# Mutating a helical minibinder against a Bacillales NAD(P)-binding domain protein

The starting design was a 92-residue helical minibinder that lay with its third and fourth helices across a loop-rich face of the target, an NAD(P)-binding domain-containing protein from Bacillales.

Target sequence: MNRRALILGATGLVGKQVVNQLSQSKEYKEVHLLVRRPVDKSDSKQIIHKVKFDSLTENDIPAVDDVFICIGTTIKKAKTKEAFKKVDYEYPIKVARIAREKGASRLLVISAIGADSESRVFYSRVKGEMEEAVKKVGYPHVDIFRPSLLLGNREEFRFGEKVGEHAVKVMKPLLLGPLRKYRGIEDVVVARAMVKQASENRSTGTVILQSNEIEKAGREE

Starting binder: MMEEMKQIVEAAKAEDDEKVKAVLRPVVERLIAEVKEDEPGATQEELAMLVAMDFQDLLEEFEEENGEELTNEVRARIRNNFFDVLEELLNQ

A model of the two together, with the target as the first chain:
Amino acid sequence: MNRRALILGATGLVGKQVVNQLSQSKEYKEVHLLVRRPVDKSDSKQIIHKVKFDSLTENDIPAVDDVFICIGTTIKKAKTKEAFKKVDYEYPIKVARIAREKGASRLLVISAIGADSESRVFYSRVKGEMEEAVKKVGYPHVDIFRPSLLLGNREEFRFGEKVGEHAVKVMKPLLLGPLRKYRGIEDVVVARAMVKQASENRSTGTVILQSNEIEKAGREE
Amino acid sequence: MMEEMKQIVEAAKAEDDEKVKAVLRPVVERLIAEVKEDEPGATQEELAMLVAMDFQDLLEEFEEENGEELTNEVRARIRNNFFDVLEELLNQ
Repeated sequence: MNRRALILGATGLVGKQVVNQLSQSKEYKEVHLLVRRPVDKSDSKQIIHKVKFDSLTENDIPAVDDVFICIGTTIKKAKTKEAFKKVDYEYPIKVARIAREKGASRLLVISAIGADSESRVFYSRVKGEMEEAVKKVGYPHVDIFRPSLLLGNREEFRFGEKVGEHAVKVMKPLLLGPLRKYRGIEDVVVARAMVKQASENRSTGTVILQSNEIEKAGREE
Repeated sequence: MMEEMKQIVEAAKAEDDEKVKAVLRPVVERLIAEVKEDEPGATQEELAMLVAMDFQDLLEEFEEENGEELTNEVRARIRNNFFDVLEELLNQ
């Protein structure tokens, strides 16, 4: 089946990897990128949609099958809690809702470790509230990914490199403290897990993947 | 904080973990203080998460401002020493 994908956050760490992997996939004929600024296409399947997210309308969103929400910032980068909530809550929900109204059936969303709508911590609460809101949009298939800190990778350290993998492993000390879960996950691993989940033939419902489950899914060939 | 980040990166390239930690300590102390001010109700685990995110933002800012992309080995060394320092400070 030739599917159509929509990516919000296509220029970010995970989003770039998702775009690349979907462009190489035989299951996708169209890869739609929602961007604020012009970007160059790297594959003929890619379709660029320059949009203003604060004034997004139905005409800005193409009809697609699968929606990948890869957008996210930090409160520090956003400068205010209000700006953070726009990026990490409002824009994802708006895009997801419009795409659903146009027939999208699969929603794949990056959240974060510790997401909890009842948290006293604003960051964790907003992420949890976004998770609850996307589940109410009405997609038959929702996959929520809760990664730890995202790590950028160079091409030479991509999954499957034999010599590079050994060198990297030797340089990483083993830590056994309670903070081990925050030591990170590679952007390409998260993207691979998302693309793999999008191709799963499963019953309707919501699946939540914690960082260790994302790691396991994304490292399998 | 960019001057401190430069010193951290230089020490990490020299594989001098003791120097990396020495420069990291006052940076991490400052980040902890900032997060406590912004989120006074955070648990120790939540505090650690937010401080780690803020440090990652500083490292990315350093790479952008200096036009330098650090190797994965250097990033991993800095990150591992960061978590060692963070754990020490939060257990005080």

In the middle, binder Met49 rested against target Ile113, Tyr123 and Tyr182, while the binder's Phe83 and Leu86 covered a leucine-rich loop. Binder glutamates 45 and 60 paired with target Lys181 and Lys77, respectively.

All structures here, and every gain, loss or tie, are computational estimates rather than measurements. Each mutant was built from and compared with the template, meaning the best design up to that point.

## E46R and L86G

With E46R and L86G, the modelled interface deteriorated sharply, and no reliable pose emerged. In helix 3, binder Glu46 had hydrogen-bonded to target Ser119 and touched Val121; in helix 4, Leu86 had rested on target Leu179. Either the charge reversal or the missing leucine could have been responsible.

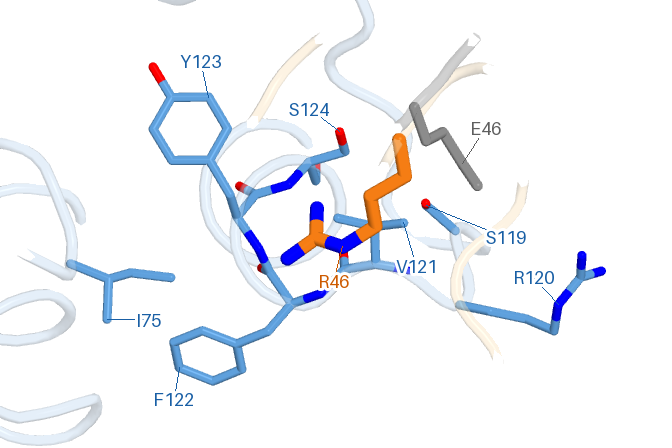
E46R laid onto the template's pose near target Ser119 and Val121, with the old side chain gray, the new one orange and target residues blue. These views use one predicted model apiece and draw its polar contacts as dashes; a bond that most other predictions lack is treated as absent in the text.

## M49S, E60Q and F83E

M49S, E60Q and F83E were expected to hurt. Binder Ser49 lost methionine's hydrophobic contacts, and Gln60 lost the salt bridge to target Lys77. In a shifted pose, binder Glu83 paired with target Arg154, Arg180 and Arg183, which apparently did not make up for the lost packing.

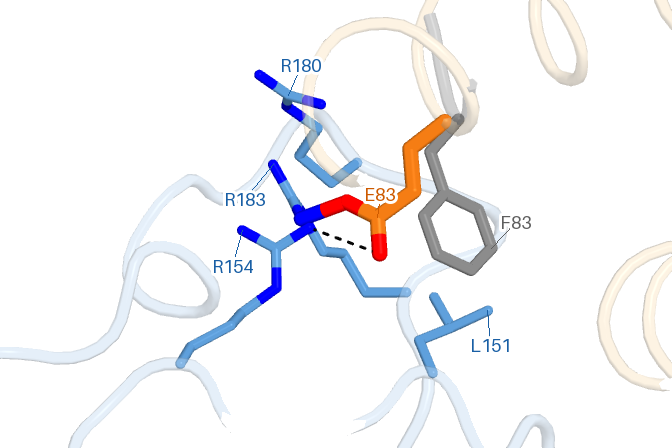
F83E by target Leu151, Arg154, Arg180 and Arg183, with the old binder laid onto the new pose.

## D38F, A48G and M49Y

The modelled interface improved with D38F, A48G and M49Y. In helix 2, binder Asp38 had made no lasting contact, whereas Phe38 nestled against target Ile75, Thr80, Lys81 and Phe122, and its backbone hydrogen-bonded to Lys81. Binder Tyr49 kept methionine's partners and added target Leu149, while Gly48 largely let go of Leu179.

The pose shifted, and the larger hydrophobic footprint plausibly helped, although no single mutation could be credited. This mutant became the template.

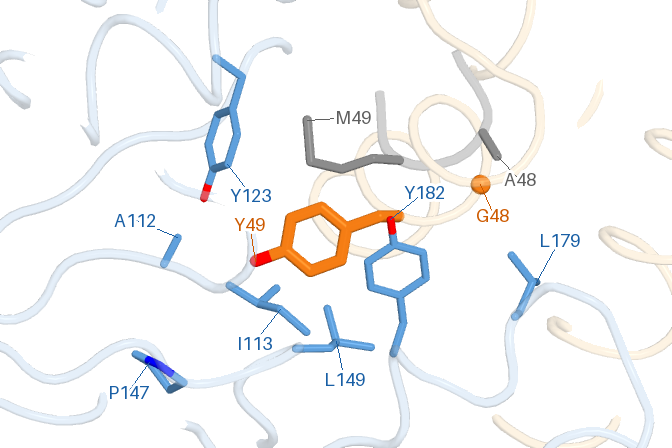
M49Y and A48G among target Ile113, Tyr123, Leu149, Leu179 and Tyr182.

## F38E, E45D and Y49E

Combining F38E, E45D and Y49E made the modelled interface deteriorate. Binder Glu38 found no stable partner, and the shorter Asp45 lost the bridge to target Lys181. As the pose moved, binder Glu49 hydrogen-bonded to target Ser148 and the backbone of Leu149 and Leu150. Burying a carboxylate is costly, so those bonds may have been a poor exchange for aromatic packing.

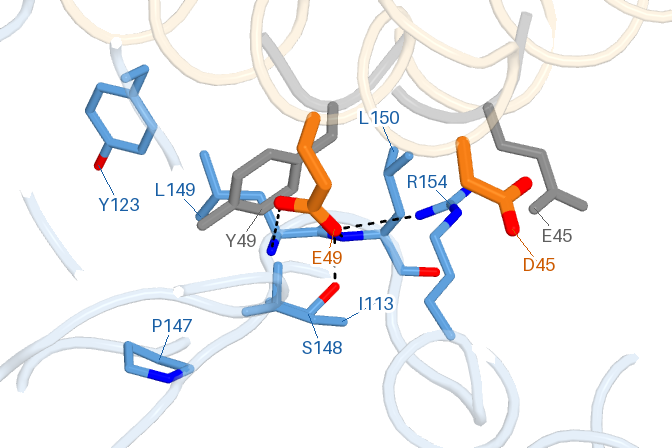
Y49E and E45D with target Ile113, Ser148, Leu149 and Leu150.

## F38Y and E39K

F38Y with E39K was expected to hurt badly, and the binder could not be placed with confidence. Its loop residue Glu39 had hydrogen-bonded to the backbone of target Phe122 and Tyr123. Lysine cannot accept hydrogen bonds from backbone amides, making it a likelier culprit than the added hydroxyl at position 38.

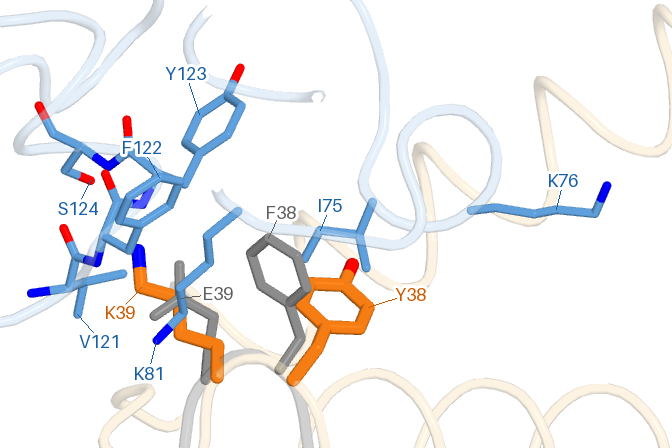
F38Y and E39K laid onto the template's pose near target Ile75, Lys81, Phe122 and Tyr123.

## L50V and A76Y

A steep deterioration of the modelled interface followed L50V and A76Y. Binder Val50 still touched target Ile75 but no longer reached Tyr123. Binder Tyr76, replacing an uninvolved alanine, gained target Asn153, Val170 and Met171. Loosening the centre may have outweighed these peripheral gains.

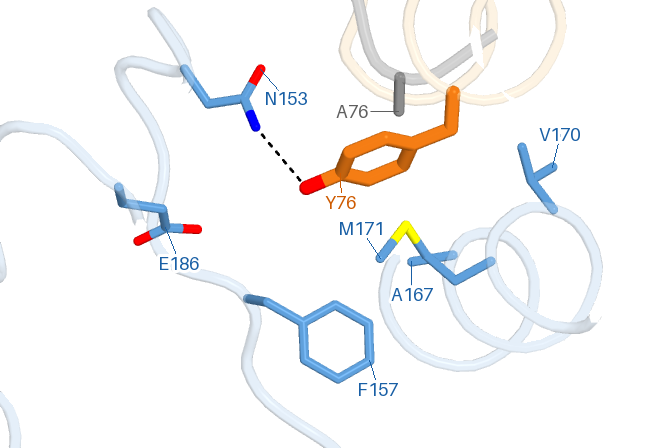
A76Y beside target Asn153, Val170 and Met171.

## F38Y and Q56E

F38Y and Q56E together were expected to help. Binder Tyr38 lay against target Ile75 and Lys76 and kept the backbone bond to Lys81. Nearby, the binder's Leu31 and Glu34 engaged target Lys76, the latter through a salt bridge. Binder Glu56 settled against target Leu149, where glutamine had only grazed the same loop.

Some packing was lost too, including binder Tyr49 against target Tyr123, so the contacts only partly explained the gain. Both mutations entered the template, and tyrosine's acceptability here pointed to E39K as the earlier problem.

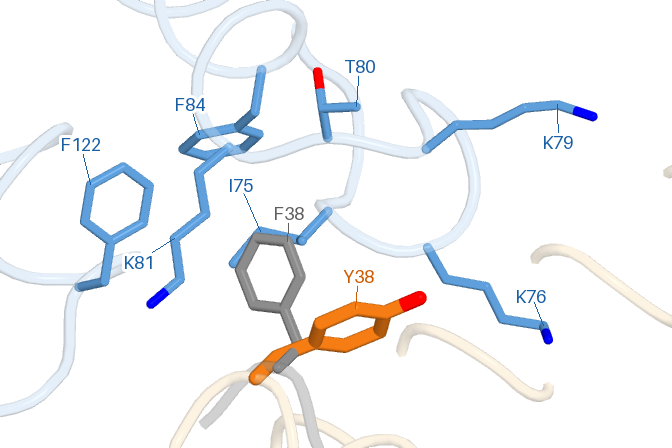
F38Y beside target Ile75, Lys76 and Lys81.

## E46D, Y49E and D57Y

The modelled interface deteriorated under E46D, Y49E and D57Y. Binder Asp46 kept target Val121, but Glu49 lost Ile113 and Leu149, again suggesting that this spot suited a ring better than an acid. Binder Tyr57 traded a hydrogen bond to target Thr74 for packing against Lys76 and Lys77.

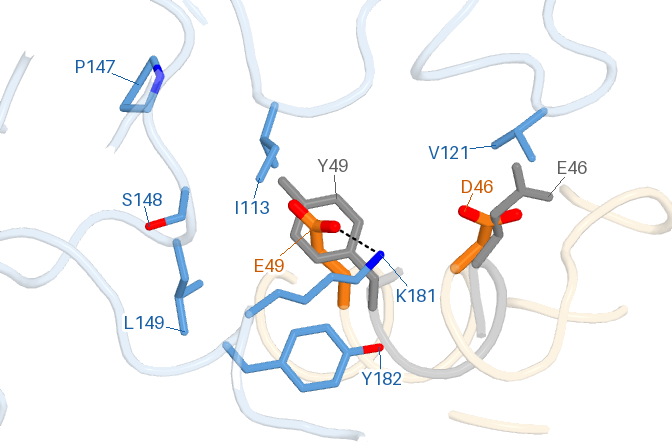
Y49E and E46D near target Ile113, Val121, Leu149 and Tyr182.

## E46R and N72G

E46R paired with N72G was expected to hurt severely, leaving no dependable pose. Binder Asn72 had touched target Asn153 and hydrogen-bonded to the backbone of Arg154, and glycine can also destabilize a helix. Both mutants carrying Arg46 lost their pose, which cast suspicion on it, though each also introduced a glycine.

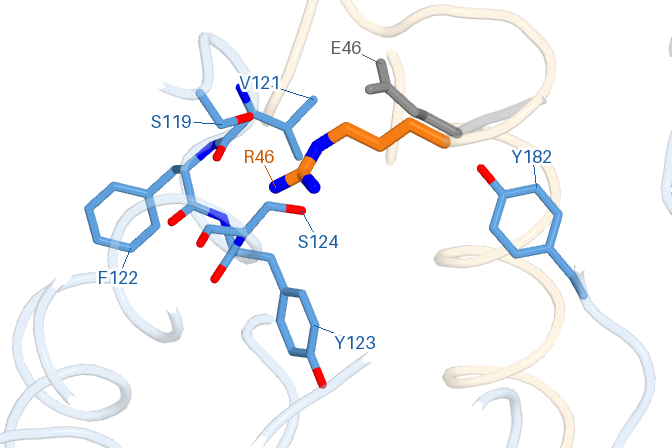
E46R laid onto the template's pose near target Ser119, Val121 and Tyr123.

## E39R, M53L and A76V

With E39R, M53L and A76V, the modelled interface deteriorated drastically, and no convincing placement remained. Binder Met53 had contacted target Tyr123 and Leu149, while Ala76 had only brushed Val170. Like lysine, arginine at binder position 39 could not accept glutamate's backbone hydrogen bonds, a plausible common cause.

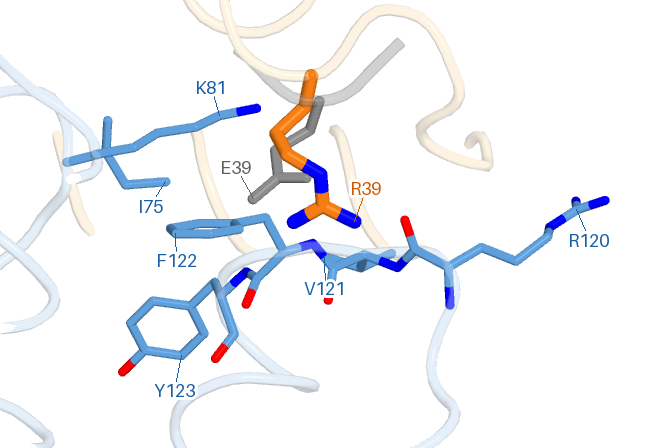
E39R laid onto the template's pose by target Val121, Phe122 and Tyr123.

## E45P, E56Y and R79E

E45P, E56Y and R79E were expected to hurt. Binder Pro45 gave up the bridge to target Lys181, while Tyr56 kept Leu149 and added Leu151. Binder Arg79 had lain across target Leu151 and Leu174 and hydrogen-bonded to Gly152 and Asn153. In the shifted pose, Glu79 offered a bridge to target Arg154 instead, but binder Glu69 lost its own bridge to that arginine.

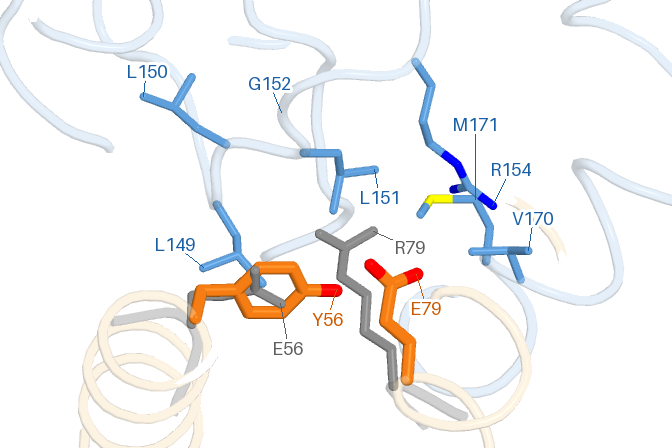
E56Y and R79E along target Leu149, Leu151, Gly152 and Arg154.

## Y49M, E56Q and N72S

The modelled interface deteriorated markedly on introducing Y49M, E56Q and N72S. Both reversions, binder Met49 and Gln56, lost contact with target Leu149. Binder Ser72 touched target Glu156 and Phe157 but lacked asparagine's bond to the Arg154 backbone. The binder seemed to have loosened its hold along this target loop.

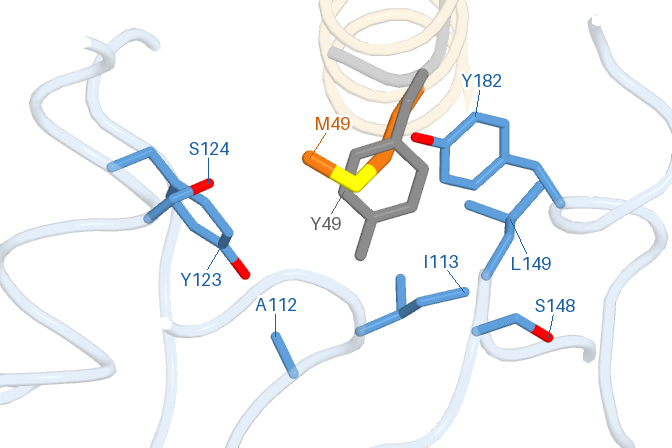
Y49M among target Ile113, Tyr123, Leu149 and Tyr182.

## A42V, E56R and R79F

A42V, E56R and R79F were expected to hurt considerably. Binder Val42, like alanine, only skimmed target Val121. Binder Arg56 kept target Leu149 and bonded to the Leu150 backbone, but brought positive charge to an already basic face. Binder Phe79 retained target Leu151 without arginine's hydrogen bonds, another possible cost.

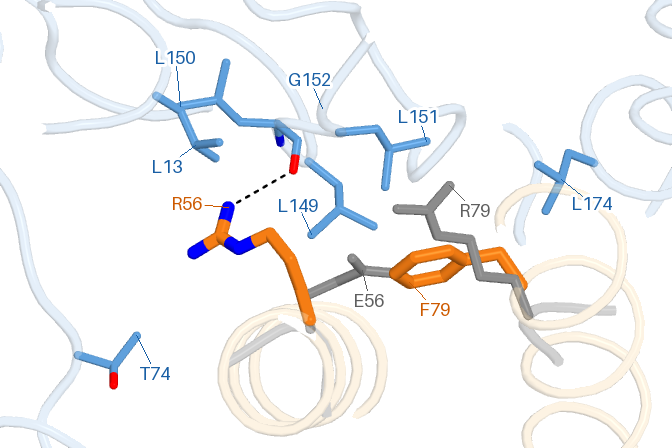
E56R and R79F near target Leu149, Leu150, Leu151 and Leu174.

## A52L and D57T

After A52L and D57T, the modelled interface deteriorated greatly. Binder Leu52 still touched target Leu149, and Thr57 still bonded to Thr74. However, the pose shifted, and the binder's Tyr49 and Met53 both lost target Leu149. The bulkier leucine may have crowded them out.

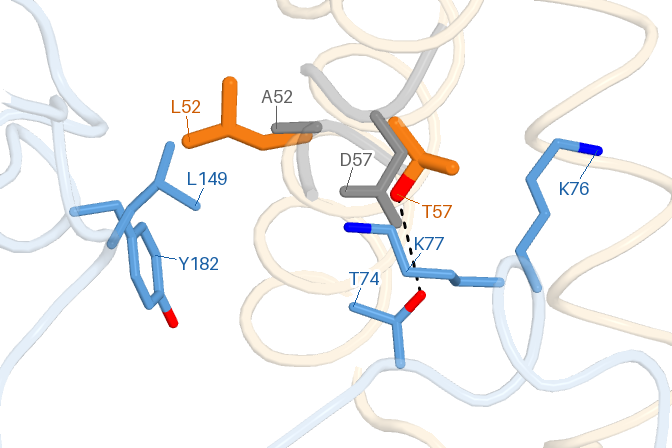
D57T and A52L near target Thr74, Lys77 and Leu149.

## Y38I, L70W and T71R

Y38I, L70W and T71R left the modelled interface essentially unchanged, so the template stayed. Binder Ile38 kept target Ile75 and the backbone bond to Lys81, suggesting that a ring was not essential. In the loop before helix 4, binder Trp70 scarcely met target Arg154, and Arg71 gained a bridge to Glu156 without a net benefit to the mutant.

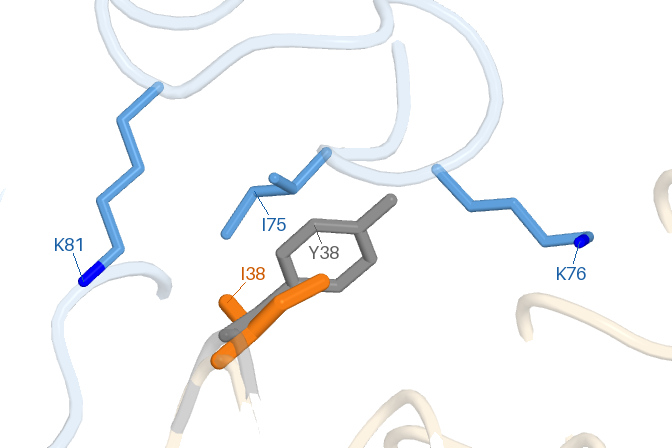
Y38I beside target Ile75, Lys76 and Lys81.

## E45L, A76W and R79Y

E45L, A76W and R79Y were expected to hurt substantially. The pose moved, and neither binder Leu45 nor Tyr79 held a steady contact, forfeiting the bridge to target Lys181 and the bonds to Gly152 and Asn153. Binder Trp76 reached target Phe157, apparently too little compensation.

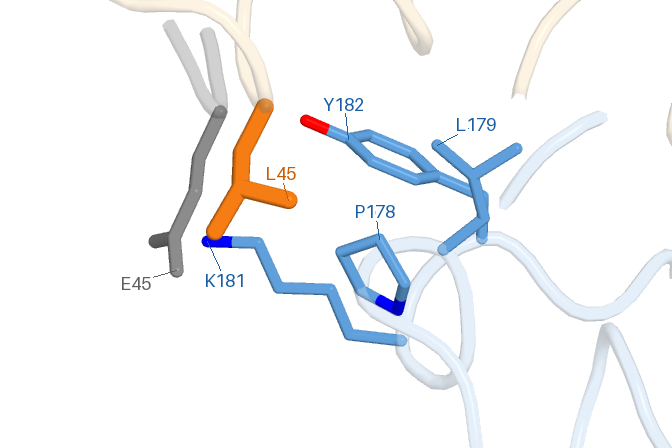
E45L near target Pro178, Leu179, Lys181 and Tyr182.

## What the predictions favor for this target

The best design carried D38Y, A48G, M49Y and Q56E. Its modelled interface was confident and greatly improved over the start.

Final binder: MMEEMKQIVEAAKAEDDEKVKAVLRPVVERLIAEVKEYEPGATQEELGYLVAMDFEDLLEEFEEENGEELTNEVRARIRNNFFDVLEELLNQ

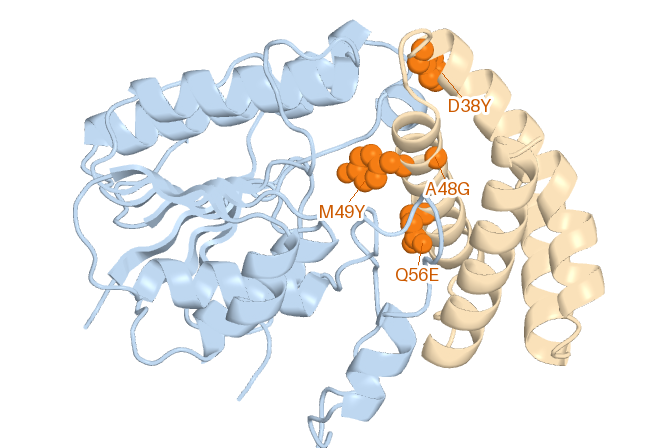
The final complex, with the target pale blue, the binder pale orange and side chains that differ from the start as orange spheres.

Because mutations always came in groups, these preferences are inferences. The predictions favored a hydrophobic centre, with binder Tyr49, Leu50, Met53 and a small Ala52 covering target Ile113, Tyr123, Leu149 and Tyr182. Binder position 38 suited a sizeable hydrophobic side chain against target Ile75, while the binder's Phe83 and Leu86 covered the leucine-rich loop.

Around that centre, they favored specific polar partners: binder Glu39 for the target backbone at Phe122 and Tyr123, Glu45 for Lys181, Asp57 for Thr74, and Asn72 and Arg79 for the Gly152–Arg154 loop. Glutamate also suited binder position 56, beside target Leu149.

The changes to avoid were positive charges at binder positions 39, 46 and 56, acids at 38, 49 and 83, extra bulk at 52 and 76, and replacing Arg79. New peripheral contacts did not compensate in mutants that disturbed the central packing or these hydrogen bonds.